Designing a minibinder against a helix-turn-helix regulator

An isoleucine on one of the target's helices is the most distinctive residue of this site, with side chains from several binder strands gathered around it. The target is a helix-turn-helix transcriptional regulator from Nocardioidaceae, possibly a single domain of the protein, and the binder is a 91-residue minibinder. All structures here are computed, and every change in binding is a model's prediction about the interface rather than a measurement.

Target sequence: MSHALPPHRSEDALRLDETDLQILRLISEGVTVDGAARRVSLSERTVRRRLSSIATEMGVGTTIEAVVTAVRRGLI

Starting binder: MSAEEREKRFEEHVRKVAKRLRKEGIKVIMHGFEGSFDEEAGKSPENFLNVYPVKDGYYAFSLKIGKRERILLVRKEEAMRELDEFINEFQ

Predicted complex (target, then binder):
């Protein structure tokens, strides 16, 4: 018996909260991960995990690719 | 200057930067350009500068030194100067 996962739509496939978007904006402006972490009051480790999850949700493998994708999609 | 000539000049500039950064242990990857400098950037824990075409008229730079990473979106017309400043400020 297979339990098919429904295809993700823009809302479900890109579950980026306001903090995720803020992190992406800061990163795209040249802020380091450490600097972004301080600004959003999260640990560096947590910010890196969020960036990794964002990249995975977008189907890419790196933070720079996630930023590029976010720009192309108009998210930032 | 034509867009084609500007892109060529930027590519030449990135090659000069790559020679200098290599002496500092930083590999440089130019994505989407013929004659990519190093395709292993995403597969290694080493220090990297990535140059990524984003959309018409824009590049994105990514410089990673140890755990620190900086990313910057820049307009193509500003790319040469912005790259130099980006690298110098990361030190």
């Amino acid at each position: 018996m297979s339990h098919a996962l429904p295809p993700h739509r823009s809302e479900d496939a890109l579950r980026l909260d306001e903090t995720d978007l803020q992190i992406l904006r800061l990163i795209s402006e040249g802020v380091t991960v450490d600097g972004a972490a301080r600004r959003v009051s999260l640990s560096e480790r947590t910010v890196r995990r969020r960036l990794s999850s964002i990249a995975t949700e977008m189907g890419v493998g790196t933070t720079i690719e996630a930023v590029v994708t976010a720009v192309r999609r108009g998210l930032i | 200057m034509s867009a084609e000539e500007r892109e060529k000049r930027f590519e030449e500039h990135v090659r000069k930067v790559a020679k200098r950064l290599r002496k500092e242990g930083i590999k440089v990857i130019m994505h989407g350009f013929e004659g990519s400098f190093d395709e292993e950037a995403g597969k290694s824990p080493e220090n990297f500068l990535n140059v990524y075409p984003v959309k018409d008229g824009y590049y994105a730079f990514s410089l990673k030194i140890g755990k620190r990473e900086r990313i910057l979106l820049v307009r193509k017309e500003e790319a040469m100067r912005e790259l130099d400043e980006f690298i110098n400020e990361f030190q």

That isoleucine is I64. With I27, V67, V68 and V71, it gives the target a hydrophobic surface, bordered by S28, E29, T63, E65 and R72 in helices and by G30 and T32 in a loop.

The binder meets this site with a β-sheet. On its second strand, Y52 and V54 rest on the target's helix, and the backbone of P53 hydrogen-bonds to target R72. On the third, S62 lies against target I64. The fourth, from R70 to L73, runs alongside target residues 28 to 30 and forms backbone hydrogen bonds with them. Each variant is made from the best design so far, called the current lead, and all mutations are in the binder.

1. R70F is a predicted regression from the current lead, which is still the starting design. The binder's R70 lies against target G30 and hydrogen-bonds to its backbone. With phenylalanine there, the model cannot place the binder confidently. An aromatic ring has no donor to offer a backbone carbonyl, so the loss of that polar link is a plausible cause.

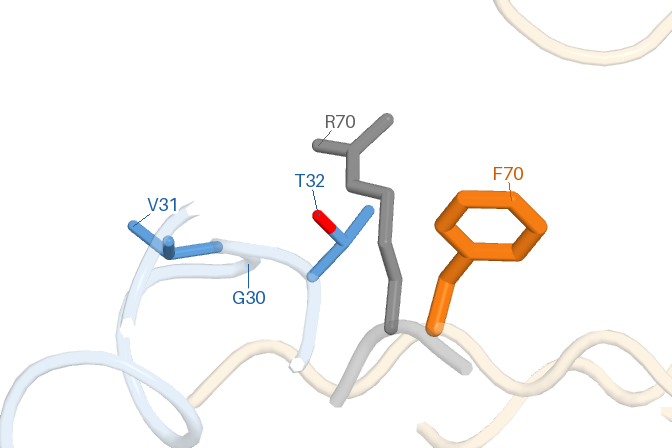
R70F beside target G30, V31 and T32, with the old side chain in gray, the new one in orange and the target's residues in blue. The close-ups each come from a single predicted structure, whose polar contacts are dashed; the discussion ignores those that don't recur across predictions.

2. The F61K form of the binder is predicted to grip the target less tightly. F61, on the third strand, only grazes target I64, yet the lysine variant has no reliable pose. So faint a contact hardly explains this. Neighboring side chains in a strand point to opposite faces, so F61 may support the binder's own core, where a charge would be unwelcome.

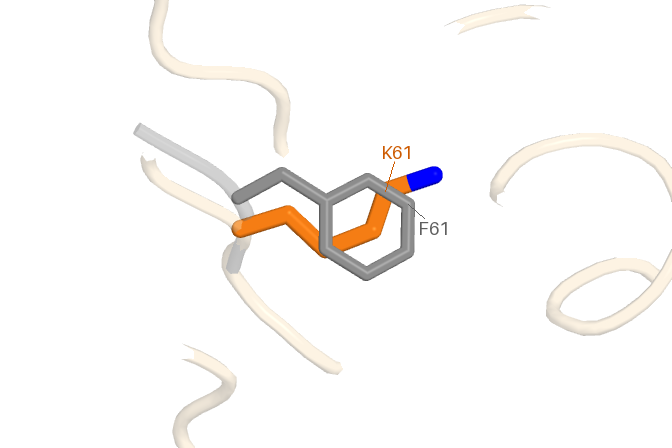
F61K, with no target residue near enough to be drawn.

3. The I71A variant's computed affinity is lower than that of the current lead. The binder's I71, on the fourth strand, nestles among target I27, T63, I64 and V67 while its backbone pairs with G30. The alanine variant cannot be positioned with confidence. A lone methyl group presumably leaves most of that hydrophobic hollow empty.

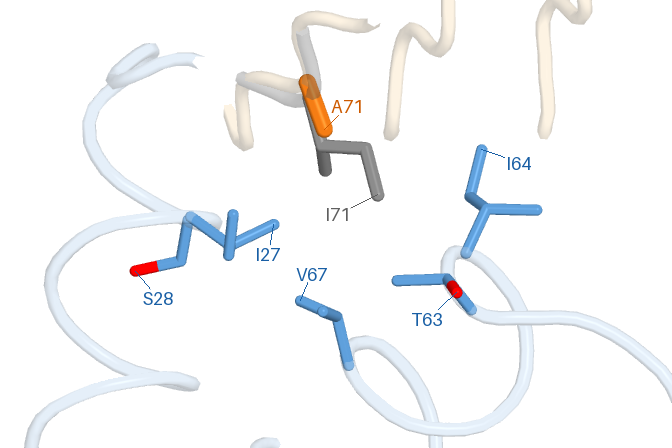
I71A, laid onto the earlier design's pose, with target I27, S28, T63, I64 and V67.

4. After K55I, the binder is expected to hold the target more loosely than the current lead does. K55, on the second strand, just brushes target V71, and the isoleucine variant's placement is uncertain. A hydrophobic residue might seem a natural neighbor for valine, but this position lies at the rim of the site and may be better served by a polar one.

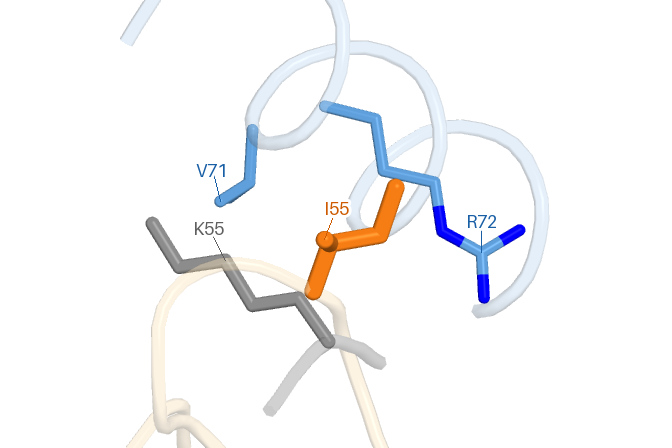
K55I near target V71 and R72.

5. With I71L, the prediction is a loss in affinity. Leucine matches isoleucine in size and nearly in hydrophobicity, but no dependable pose emerges to reproduce the contacts with target I27, T63, I64 and V67. Read with I71A, this suggests that shape matters as well as volume. Isoleucine branches at the β-carbon, which suits a strand and puts its bulk close to the backbone, whereas leucine branches one carbon farther out.

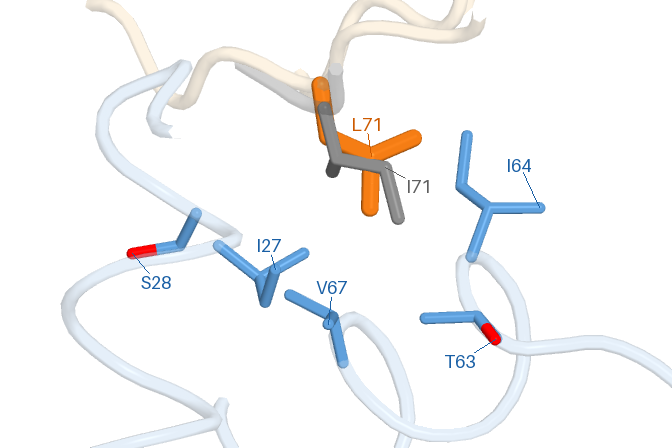
I71L among target I27, S28, T63, I64 and V67.

6. E34S brings essentially no predicted change from the current lead. Position 34 is in a binder loop, and neither glutamate nor serine keeps a steady contact with the target. The negative charge apparently adds little to the interface. The mutation is not carried forward.

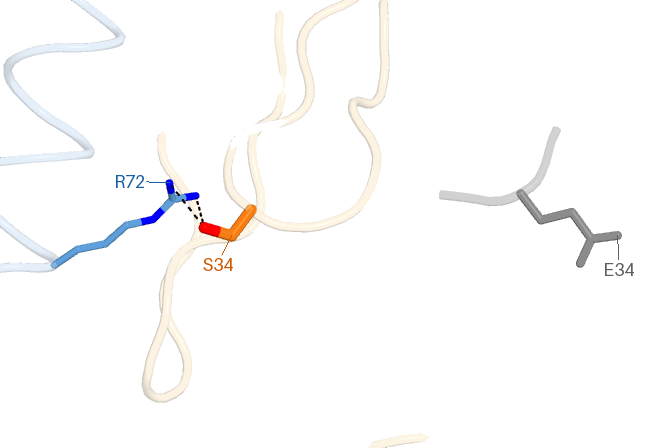
E34S and target R72, with the old binder laid onto the new pose.

7. The F48Q form is modelled as gripping the target more tightly, and it becomes the current lead. Position 48 is on the second strand, and neither the aromatic ring nor the polar amide touches the target consistently. Elsewhere, binder Y52 loses its contact with target E65 while staying on I64 and V68. These contacts do not account for the gain, which may arise indirectly from how the sheet settles.

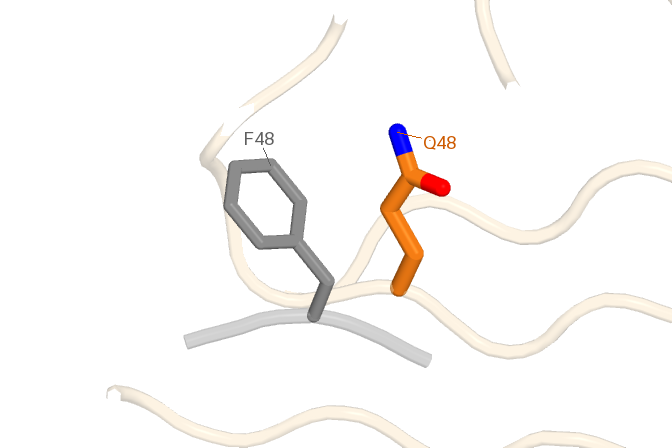
F48Q, with no target residue within drawing range.

8. The E69Q variant's predicted affinity is far lower than that of the current lead. E69, on the fourth strand, makes only glancing contact with target T32, T63 and I64, and the glutamine variant has no trustworthy pose. Since the two side chains are almost the same shape, the charge or the ability to accept hydrogen bonds probably matters. The contacts do not reveal which partner, in either protein, depends on it.

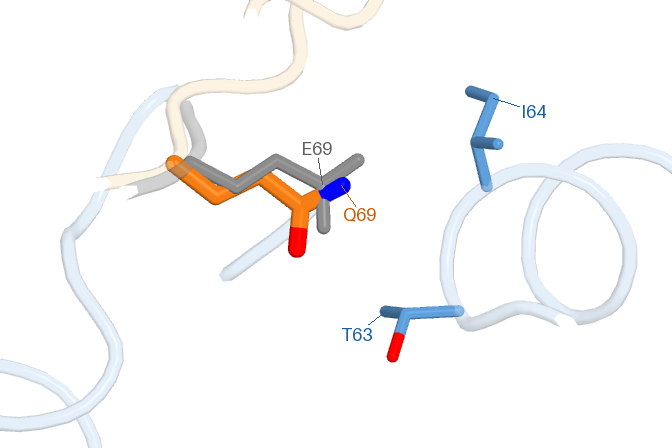
E69Q near target T63 and I64.

9. After P53S, the binder is predicted to hold on more tightly, so the current lead is now F48Q/P53S. The backbone at position 53 hydrogen-bonds to target R72 both before and after, and no new contact explains the improvement. Proline lacks a backbone NH and restricts the chain's angles, which often disturbs a β-strand. Serine may let this strand, which also carries Y52 and V54, lie more comfortably.

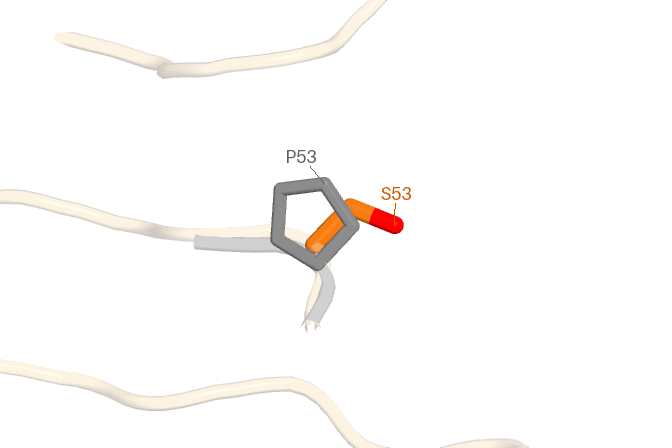
P53S, shown without target residues because none is close enough to draw.

10. With L72Y, the binder is expected to show about the same affinity as the current lead. Both leucine and tyrosine lie against target E29. Sitting between binder I71 and L73, this side chain should point away from the hydrophobic surface they share, which may be why a larger ring is tolerated without benefit. Leucine stays.

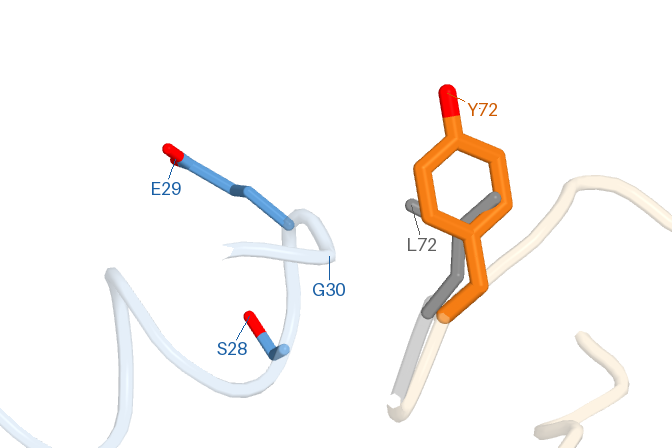
L72Y alongside target S28, E29 and G30.

11. L73A is a computed step down from the current lead. Binder L73 pairs its backbone with target S28 and rests its side chain on target V71. Alanine keeps the hydrogen bond but loses the side-chain contact. Binder Y58 now meets V71, evidently without making up the difference. The likely lesson is that backbone pairing needs hydrophobic packing beside it.

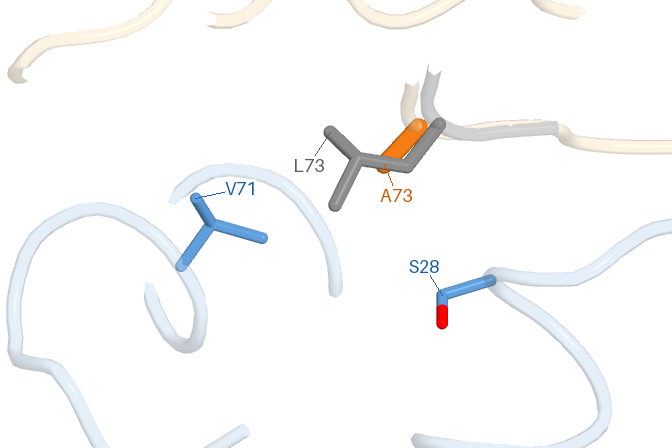
L73A with target S28 and V71.

12. The R70Y form is predicted to have a weaker grip on the target. Where arginine touches target G30 and hydrogen-bonds to its backbone, tyrosine makes no lasting contact at all. Its hydroxyl could in principle donate a hydrogen bond, but it is held on a rigid ring. Both aromatic replacements therefore suggest that this loop favors a long, flexible donor.

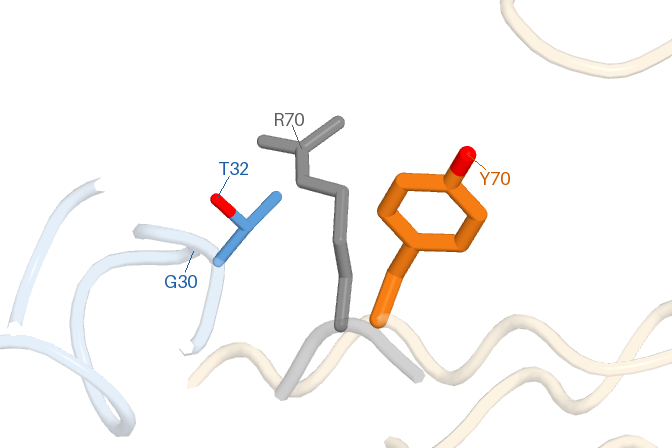
R70Y near target G30 and T32.

13. The S62I variant's modelled affinity is much lower than that of the current lead. Binder S62 sits directly against target I64, and with isoleucine the model finds no convincing arrangement of the complex. Adding a hydrophobic side chain next to a hydrophobic residue helps only if there is room. Here the bulk probably holds the sheet away from the helix.

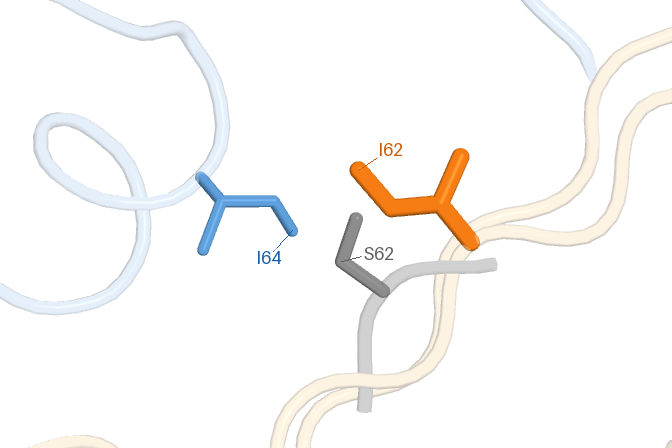
S62I next to target I64.

14. After Y52L, the binder is expected to hold the target far more loosely. In the current lead, Y52 spans target I64 and V68, while leucine retains only I64. These residues are about one helical turn apart, and a broad aromatic ring can cover both. The shorter leucine seems to lack the necessary reach.

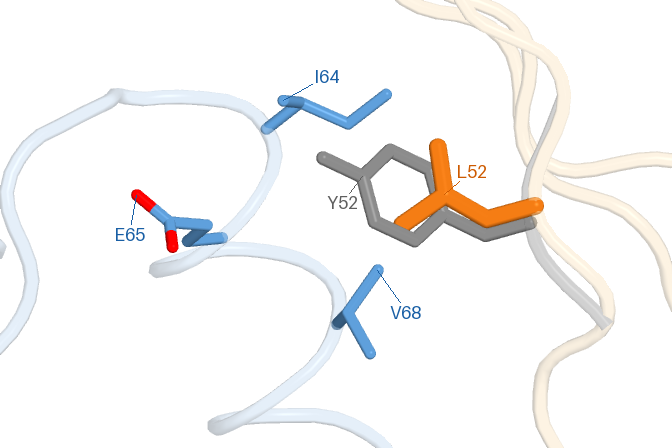
Y52L with target I64, E65 and V68.

15. With A60G, the model predicts a large loss in affinity. A60, on the third strand, lightly touches target I64 and V68, and glycine has no steady contact. The packing also shifts, as target V67 loses binder I71 and gains binder L73. The alanine methyl may fill a small gap that keeps the sheet seated, and glycine's flexibility may weaken the strand itself.

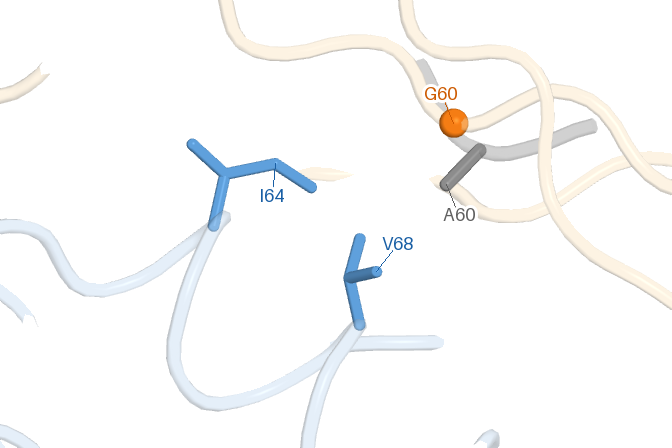
A60G near target I64 and V68.

16. I71S is a severe predicted regression from the current lead. In place of isoleucine's close fit against target I27, T63, I64 and V67, there is no pose the model can settle on. Serine is both small and polar, so it would leave space unfilled and put a hydroxyl in largely nonpolar surroundings. Alanine, leucine and serine all point to a preference for isoleucine's particular shape and chemistry.

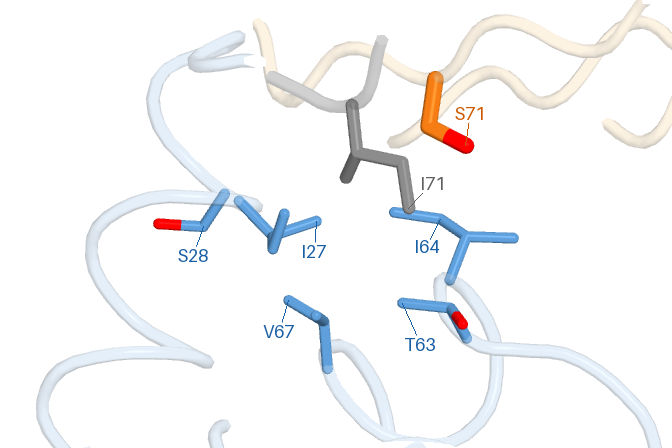
I71S among target I27, S28, T63, I64 and V67.

17. The K55N form is predicted to grip the target much more tightly, and it becomes the current lead. By this stage, binder K55 lies against target R72 and hydrogen-bonds to its backbone. Asparagine gives up those contacts and only skims target V71, while the backbone of binder V54 gains a hydrogen bond to R72. Removing a positive charge beside the arginine may help it engage the strand. Charge is unlikely to be the whole explanation, because K55I also removed it, albeit in the starting design. A short, polar side chain appears to suit this rim.

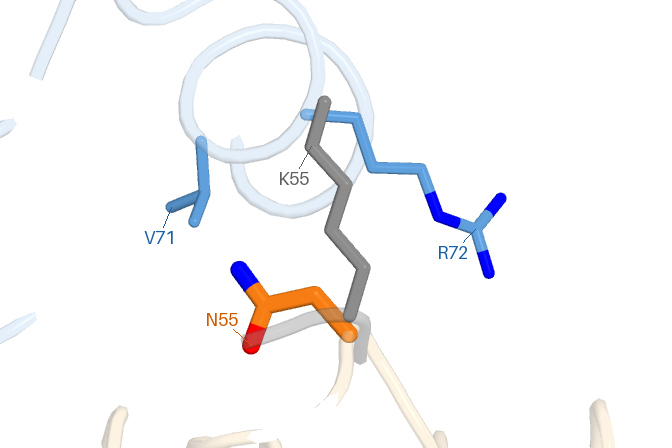
K55N near target V71 and R72.

The best design overall is F48Q/P53S/K55N. It is predicted to bind far better than the starting design, and its interface is modelled with confidence.

Final binder: MSAEEREKRFEEHVRKVAKRLRKEGIKVIMHGFEGSFDEEAGKSPENQLNVYSVNDGYYAFSLKIGKRERILLVRKEEAMRELDEFINEFQ

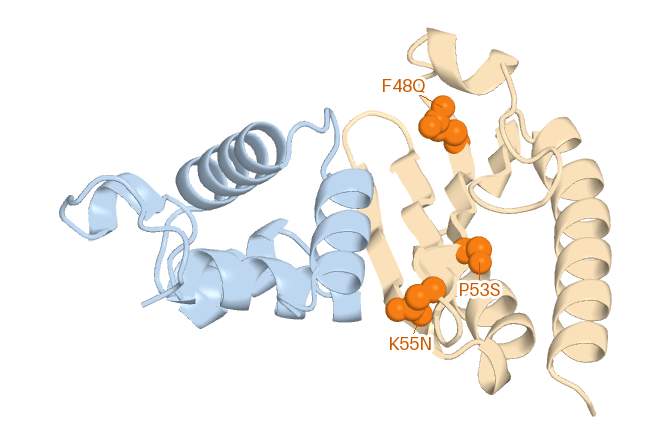
The final complex, with the target in pale blue, the binder in pale orange and the side chains that differ from the start as orange spheres.

For this target, the predictions favor a sheet that covers the hydrophobic surface and makes backbone hydrogen bonds along its borders. Binder I71 fits among target I27, T63, I64 and V67, Y52 spans I64 and V68, and V54 and L73 cover V71. Position 71 prefers isoleucine, 52 a broad aromatic ring and 73 a substantial hydrophobic side chain. Opposite target I64, small residues are favored, with alanine at 60 and serine at 62.

Along one border, the backbones of binder I71 and L73 pair with target G30 and S28, and R70 supplies a flexible donor to G30 while resting on T32. Along the other, the backbones of S53 and V54 engage target R72, with a short, neutral, polar residue favored at 55. Glutamine is preferred to phenylalanine at 48 for reasons that remain unclear, and positions 34 and 72 tolerate the replacements tried.

The predictions argue against aromatics at 70, shrinking or reshaping 71, trimming 52 or 73, bulk at 62, glycine at 60 and isoleucine at 55. They also favor keeping F61 and E69, which hardly touch the target and yet cost predicted affinity when replaced.